A nanobody against a PepSY domain-containing protein

Our target was a PepSY domain-containing protein from Methylocystaceae, and the sequence used may represent just one domain of it. The site was a largely helical surface with a neighbouring strand, and the binder was a nanobody.

Target sequence: MARRADPSGGVDCLNGREARRAIAEKRAVTLAQALRTARDAWPGEVIDYRLCTYDGRVAYELTLLADDGRVGRVRVSASDGALLGVR

Starting nanobody: EVQLVESGGGLVQPGGSLRLSCTTSTSLSNILLMGWYRQAPGKQRELVASILSERLIDYADSMKGRFTISRDNARNTVFLEMNNLTTEDTAVYYCNAEVLDRRGRAGEYWGQGTQVTVSS

In silico complex, binder last:
């Protein structure tokens, strides 16, 4: 599993190619499904997404930009599209 | 409910170029993510390039610098410009769209594919 080059550590994230492959093979819900959940919790325009593994489970990390410039991070389950957190 | 039509494939010599088009049945402003994928015989379908709205573009590592994805909102068309083609680029190329409408309905749509063949 490819890792982010980001020094933040502790989180294994798929690169974009691997993320799209997981979605195409139906191992993850689509970005549209995940974003539907995320926008309900944190309204904004999606500007980045990653699929990352947390304790053996895969989740979306969505980055949303609000109209006023605030940035939100929303975690959504890749298996069923459930909201996992907002930060 | 969204239809995607690919065109622009064909036979080209190594080192050549092609421009693929994907025309959508809806305004591109209604589409969250457009992508190009390819599948060579005996291989799994793989991402070539994707564009999230008009902001974030991803390319597969092997295509960086050779391929460019772009949009023409007026014509409801997404393009893939392919340069310096090699025989390894021979594949059926598919357009993909993910839609999320204002009512929260999500959809994923695929085109029928267009063949690209690179041979001398």
């Amino acid at each position: 599993m490819a890792r982010r080059a980001d020094p933040s550590g502790g989180v294994d994230c798929l690169n974009g190619r691997e993320a799209r492959r997981a979605i195409a093979e139906k191992r993850a819900v689509t970005l549209a499904q995940a974003l539907r959940t995320a926008r309900d919790a944190w309204p904004g325009e999606v500007i980045d997404y990653r699929l990352c593994t947390y304790d053996g489970r895969v989740a979306y990390e969505l980055t949303l930009l609000a109209d006023d410039g605030r940035v939100g991070r929303v975690r959504v389950s890749a298996s069923d599209g459930a909201l996992l957190g907002v930060r | 409910e969204v239809q995607l039509v690919e065109s622009g494939g064909g036979l080209v010599q190594p080192g050549g170029s092609l421009r693929l088009s994907c025309t959508t049945s809806t305004s591109l402003s209604n589409i969250l993510l457009m992508g190009w994928y390819r599948q060579a015989p005996g291989k799994q379908r793989e991402l070539v390039a994707s564009i999230l709205s008009e902001r974030l573009i991803d390319y597969a590592d092997s295509m960086k610098g050779r391929f460019t994805i772009s949009r023409d909102n007026a014509r409801n068309t997404v393009f893939l410009e392919m340069n310096n083609l090699t025989t390894e680029d021979t594949a059926v190329y598919y357009c993909n769209a993910e839609v999320l409408d204002r009512r929260g309905r999500a959809g994923e749509y695929w085109g029928q594919g267009t063949q690209v063949t690179v041979s001398s």

Residues are numbered sequentially along each chain, not by an antibody scheme. Every structure and every change in binding here was computed, and none was measured.

At the outset, the nanobody's framework met the target's arginines R17, R20 and R21. CDR1 lay against a hydrophobic patch formed by target L31, A32 and L35, and CDR2 reached the target strand around V46 and D48. CDR3 paired its E98 with target R20 and ran along the helix bearing target R36 and R39. Each candidate was made from the best design so far and judged against it.

We begin with L32→R in CDR1, where predicted binding suffered badly. The leucine had rested against target L31, A32 and L35, and with arginine there, no reliable binding arrangement emerged. A charged group is costly to bury among nonpolar side chains, which probably accounted for the loss. The starting design stayed in place.

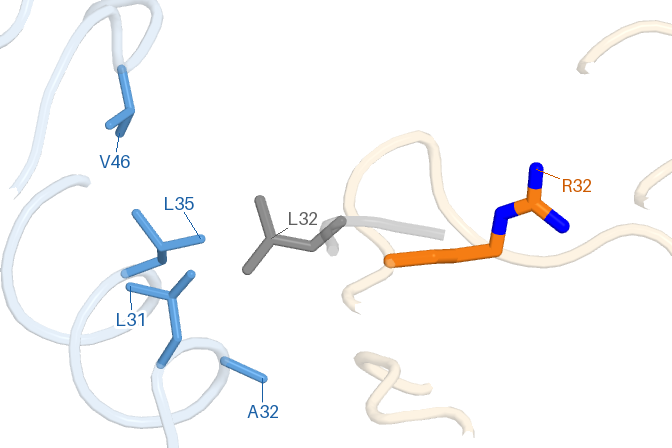
Binder L32→R near target L31, A32, L35 and V46, with the old side chain in gray, the new one in orange and target residues in blue. Only one of the repeated predictions is pictured each time, with dashes for its possible hydrogen bonds; a bond that most other predictions lack is treated as absent in the text.

Once L100→K was made in CDR3, the modelled interaction was severely undermined. L100 had nestled against target L35, R36 and R39, whereas the lysine variant could not be placed with confidence. An arginine's stalk offers a leucine useful nonpolar surface, but its tip is positive and may have repelled the lysine. The leucine was kept.

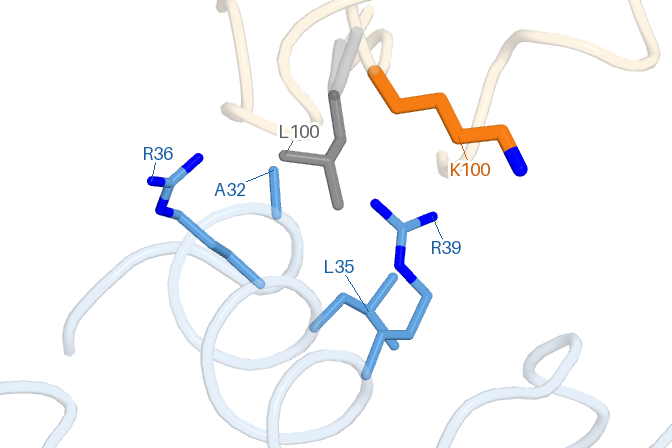
Binder L100→K near target A32, L35, R36 and R39.

In the candidate combining R55→P, L56→I, L100→P and D101→N, predicted recognition of the target was far poorer. In CDR2, R55 had grazed target E45 and I47, and L56 had leaned on target D48. In CDR3, L100 had covered the helix, while D101 had no lasting contact. The new complex was too uncertain to interpret. Prolines restrict the backbone and might have distorted either loop, but no single mutation could be blamed, and all four were dropped.

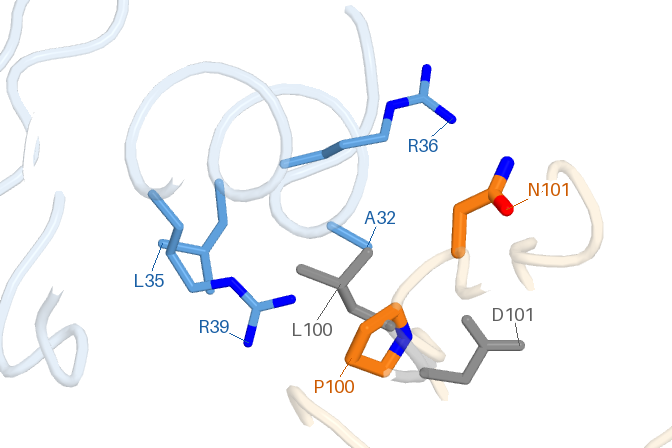
Binder L100→P and D101→N, overlaid on the earlier design's pose, with target A32, L35, R36 and R39.

A quick look at S53→N in CDR2: it seemed to help predicted binding. The serine had only brushed target E45, while the asparagine formed a hydrogen bond to the backbone of target V46. An amide side chain is a natural partner for the exposed backbone of a strand. Farther away, the backbone of binder D101 gained a hydrogen bond to target R39, so the benefit may not have been entirely local. This became the best design so far.

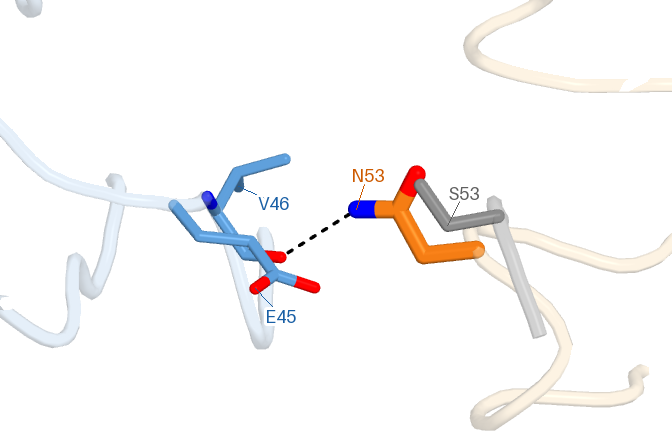
Binder S53→N beside target E45 and V46.

As for D101→N by itself, predicted binding suffered. The hydrogen bond from this CDR3 residue to target R39 disappeared, and the asparagine found no steady partner. That bond had come from the backbone, so the side chain's role was presumably indirect, perhaps a negative charge drawing the loop toward the target's arginines. The aspartate stayed.

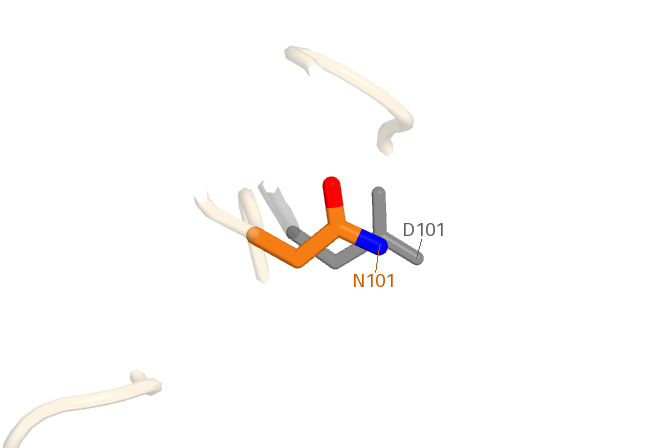
Binder D101→N, with no target residue close enough to be drawn.

With A106→G in CDR3, the computed interaction was weakened. Alanine had fitted against target A32 and Q33, but glycine merely skimmed target R36, and a new contact between binder L100 and target A32 did not make up for it. Removing the methyl group likely cost some packing and loosened the loop, and the mutation was not kept.

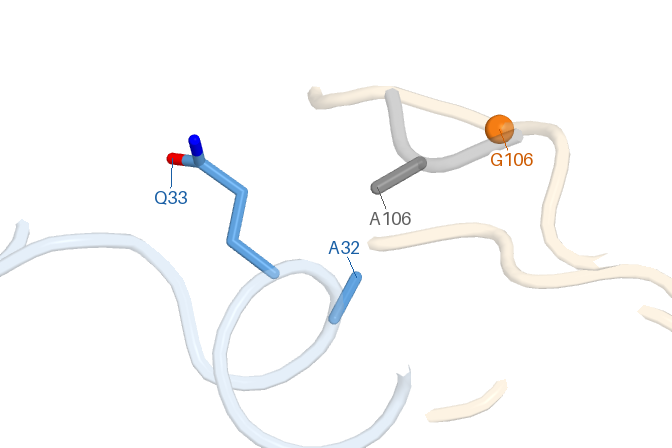
Binder A106→G beside target A32 and Q33.

In the A106→M candidate, predicted recognition was much poorer. The alanine's fit against target A32 and Q33 gave way to a complex with no dependable geometry. With the loop lying close to the helix, there may have been too little room for methionine. Alanine had now outdone both a smaller and a larger residue, and it remained.

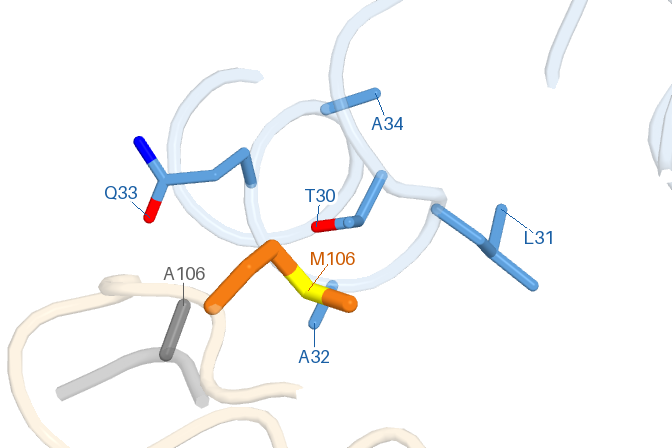
Binder A106→M, overlaid on the earlier design's pose, with target T30 through A34.

Briefly, M34→I, N53→S, E54→G and A106→S together seemed to hurt predicted binding. Binder positions 34 and 54 had no steady contact before or after. Serine at 53 retained the hydrogen bond to the target V46 backbone, so that bond was not unique to asparagine. Binder S106 made only glancing contact with target A32, Q33 and R36. Binder L100 also came away from target R36 and R39, and binder R55 lost a salt bridge it had by then formed with target E45. These scattered losses could explain the decline, though their source was not isolated. The set was discarded.

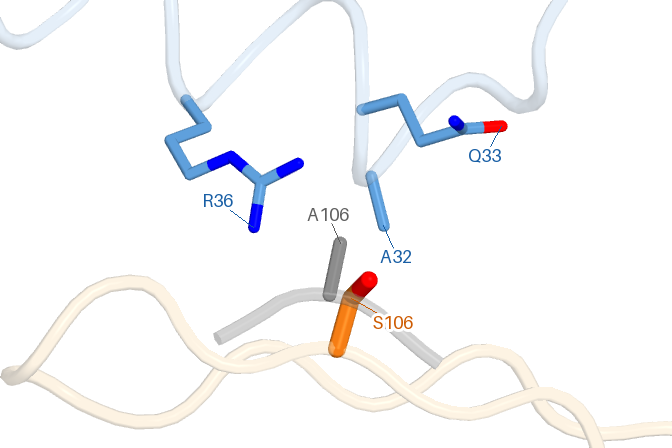
Binder A106→S near target A32, Q33 and R36.

When it came to E108→Y in CDR3, predicted binding improved greatly. The glutamate had formed a salt bridge with target K26, and the tyrosine instead lay against target I23 and T30. Binder L33 gained contact with target Y49, and framework residues Y37 and L47 recovered their packing against target R20 and R17, respectively. An exposed salt bridge competes with water and is often worth little, so a ring covering nonpolar surface may have seated the whole nanobody better. Y108 joined N53 in the best design so far.

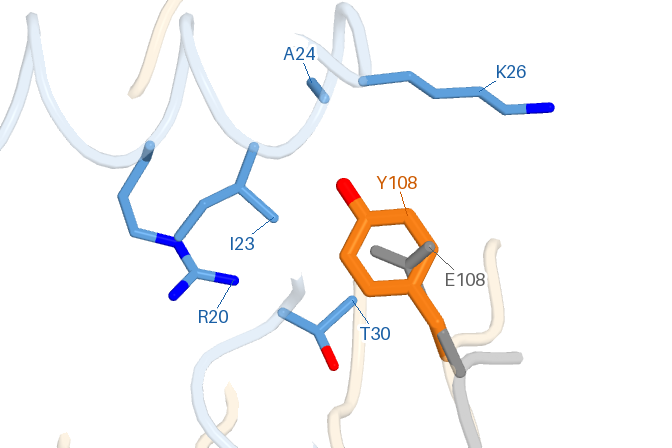
Binder E108→Y among target R20, I23, A24, K26 and T30.

Once A106→P was introduced, the modelled interaction was sharply undermined. Alanine had still been sitting against target A32 and Q33, and the proline candidate yielded no trustworthy placement. Proline's constraint on the backbone may have suited this version of the loop poorly, although there were no new contacts to confirm that. Alanine was retained.

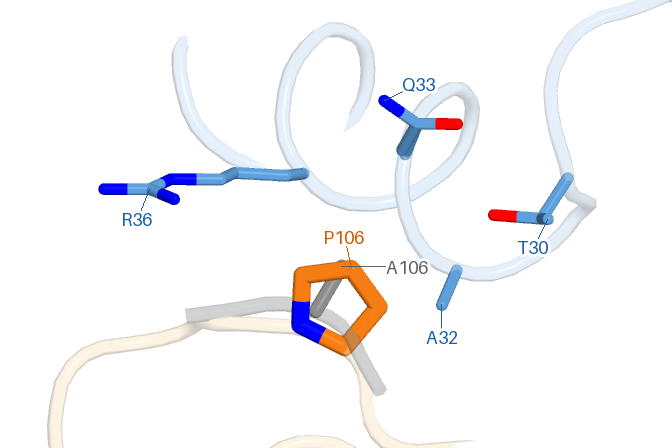
Binder A106→P near target T30, A32, Q33 and R36.

In the candidate carrying N53→G, L56→K, A106→P and Y108→D, predicted recognition was far poorer. Here binder P106 did settle against target A32, Q33 and R36, so proline could physically fit, and binder K56 turned a faint contact with target D48 into packing and a salt bridge. However, binder G53 lost the bond to target V46, and binder D108 left target I23 and T30. The contact of binder L33 with target Y49 also vanished, as did the backbone hydrogen bond from binder G104 to target R36. The losses apparently outweighed the new charge pair, and nothing was carried forward.

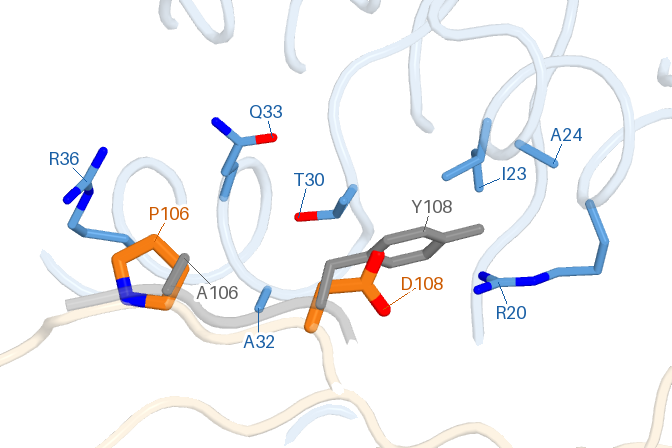
Binder A106→P and Y108→D, with target residues including I23, T30, A32, Q33 and R36.

A quick word on Y108→W: it appeared to hurt predicted binding a great deal. Tyrosine had covered target I23 and T30, but with tryptophan the nanobody's position became uncertain. Being aromatic was evidently not enough, and the larger ring system may have been a poor match for the space. Tyrosine stayed.

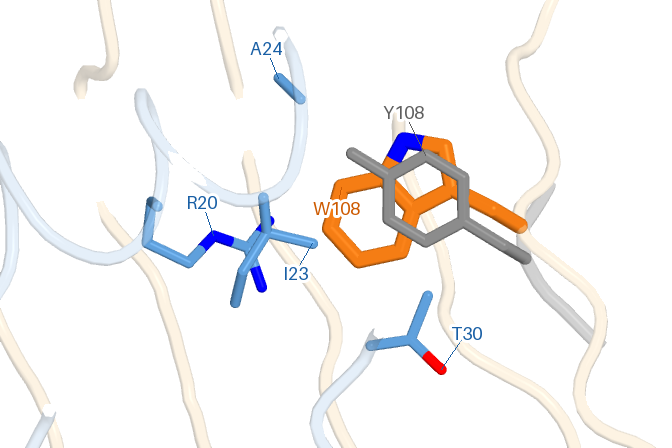
Binder Y108→W near target R20, I23, A24 and T30.

On the matter of L56→T in CDR2, predicted binding was essentially unaffected. The leucine by now only grazed target D48, and threonine made a hydrogen bond to the backbone of target I47. Binder D58 picked up contact with target G16, while the salt bridge from binder R55 to target E45 was lost. Gains and losses may simply have cancelled, and the best design so far kept its leucine.

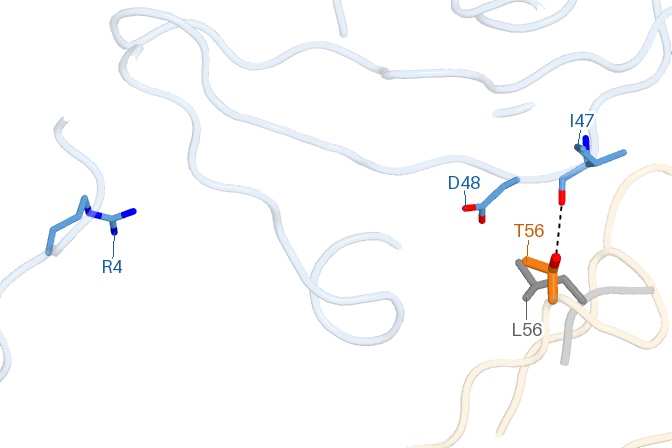
Binder L56→T near target R4, I47 and D48.

After E98→A in CDR3, the computed interaction was drastically weakened. The glutamate had formed a salt bridge with target R20, rested against target T30 and L31, and hydrogen-bonded to the backbone of target L31 and A32. Backbone amides at the start of a helix are good partners for a carboxylate. Alanine could supply none of this polar chemistry, which probably explains why no convincing complex was found. E98 was kept.

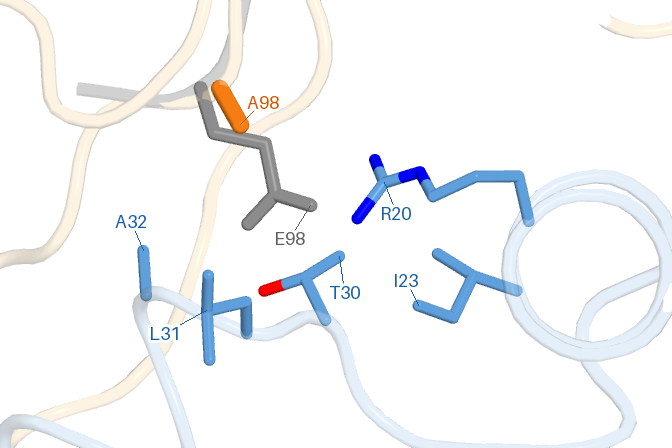
Binder E98→A, overlaid on the earlier design's pose, with target R20, I23, T30, L31 and A32.

In the candidate with R55→N, E98→I, G104→Q and A106→H, recognition was predicted to be far poorer. The original residues had supplied, in that order, salt bridges to target E45 and R20, a backbone hydrogen bond to target R36, and packing against target A32 and Q33. Their replacements could not be located reliably. The earlier single mutations made binder positions 98 and 106 plausible suspects, but this candidate could not separate the effects. It was set aside.

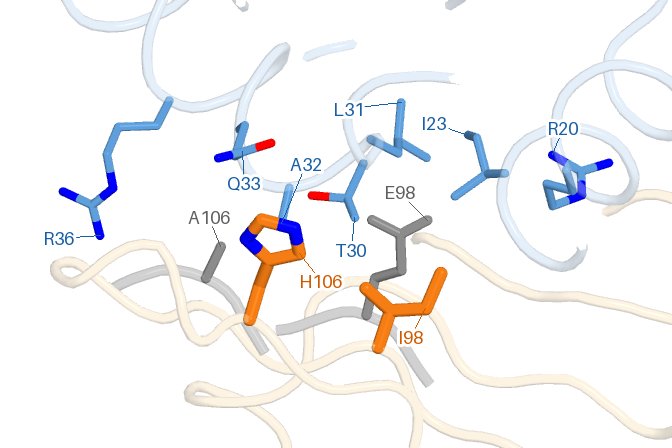
Binder E98→I and A106→H, with target residues including R20, T30, L31, A32 and Q33.

Taking L32→I, L56→F, V99→T and G104→S in one pass, they seemed to help predicted binding. Binder I32 held on to target L31 and L35, though not A32. Binder F56 lay against target I47, replacing the leucine's faint contact with target D48. Binder T99, like the valine, scarcely reached target A32, and binder S104 kept the backbone hydrogen bond to target R36 while adding packing against it. Binder N53 gained a hydrogen bond to target E45, whereas binder R55 lost its salt bridge there and binder L33 left target Y49. The added packing may have tipped the balance, but the credit belonged to the group, and all four entered the best design so far.

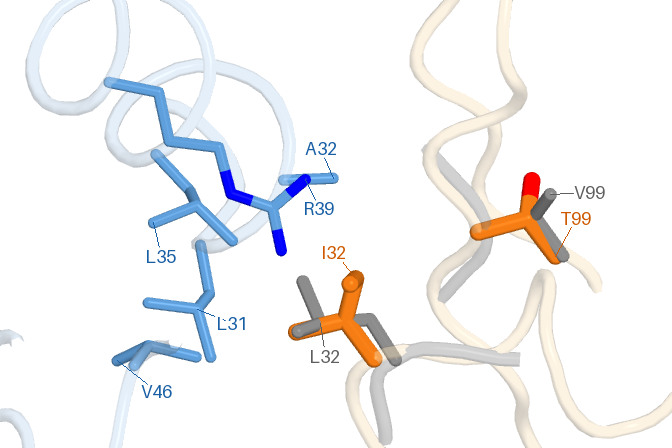
Binder L32→I and V99→T near target L31, A32, L35, R39 and V46.

In the case of F56→Y, E98→L, G107→L and Y108→F, predicted binding suffered heavily. Beforehand, binder F56 had met target I47, binder G107 had skimmed target A32, and binder Y108 had covered target I23 and T30. Afterward, no arrangement was credible enough to read contacts from. Losing the bonds from binder E98 to target R20 and the helix backbone was a likely cause, so the other mutations could not be judged individually. None was adopted.

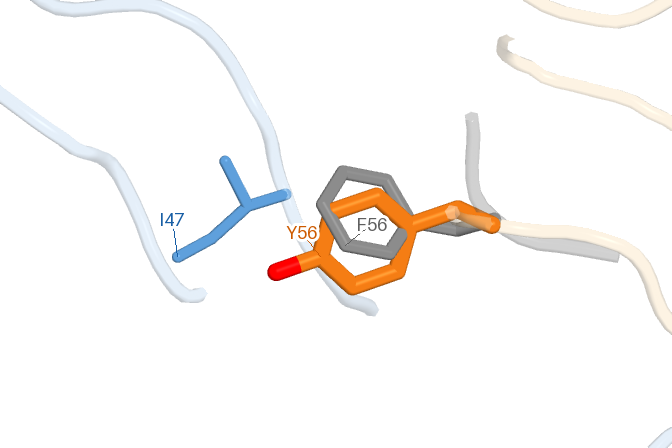
Binder F56→Y, overlaid on the earlier design's pose, with target I47.

The best design overall therefore carried L32→I, S53→N, L56→F, V99→T, G104→S and E108→Y. It was predicted to bind far better than the starting nanobody, and its interface was modelled with confidence.

Final nanobody: EVQLVESGGGLVQPGGSLRLSCTTSTSLSNIILMGWYRQAPGKQRELVASILNERFIDYADSMKGRFTISRDNARNTVFLEMNNLTTEDTAVYYCNAETLDRRSRAGYYWGQGTQVTVSS

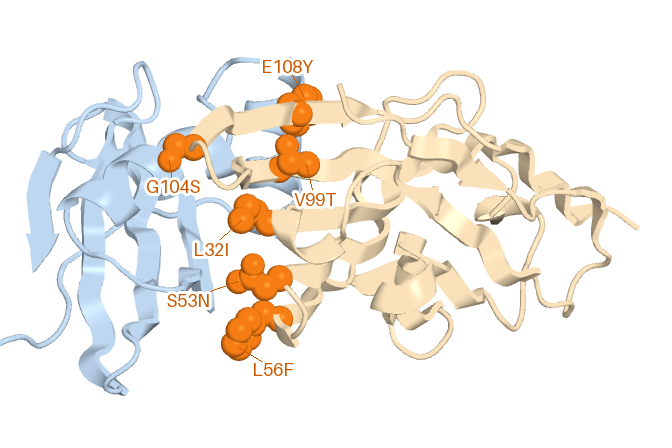
The whole final complex, with the target in pale blue, the binder in pale orange and the side chains that differ from the start as orange spheres.

So what did this target want from a binder? In CDR3, the predictions favored glutamate at 98, to engage target R20 and the backbone at the start of the helix, and tyrosine at 108, to cover target I23 and T30. Along that helix they favored aliphatic side chains, with leucine or isoleucine at binder position 32 and leucine at 100, together with a small alanine at 106. Aspartate was preferred to asparagine at binder position 101. At the target strand, asparagine at binder position 53 helped by itself, while phenylalanine at 56 was supported only as part of a group, as was serine at 104 against target R36. The binder's L33, Y37, Q44 and L47 met the target's R17, R20 and R21, and its L52 met the strand, but these were never varied.

The predictions argued against positive charge at binder positions 32 and 100, against giving up the carboxylate at 98, against glycine, methionine or proline at 106, and against tryptophan at 108. Above all, they favored preserving the polar anchor at 98 and surrounding it with close-fitting, largely nonpolar side chains.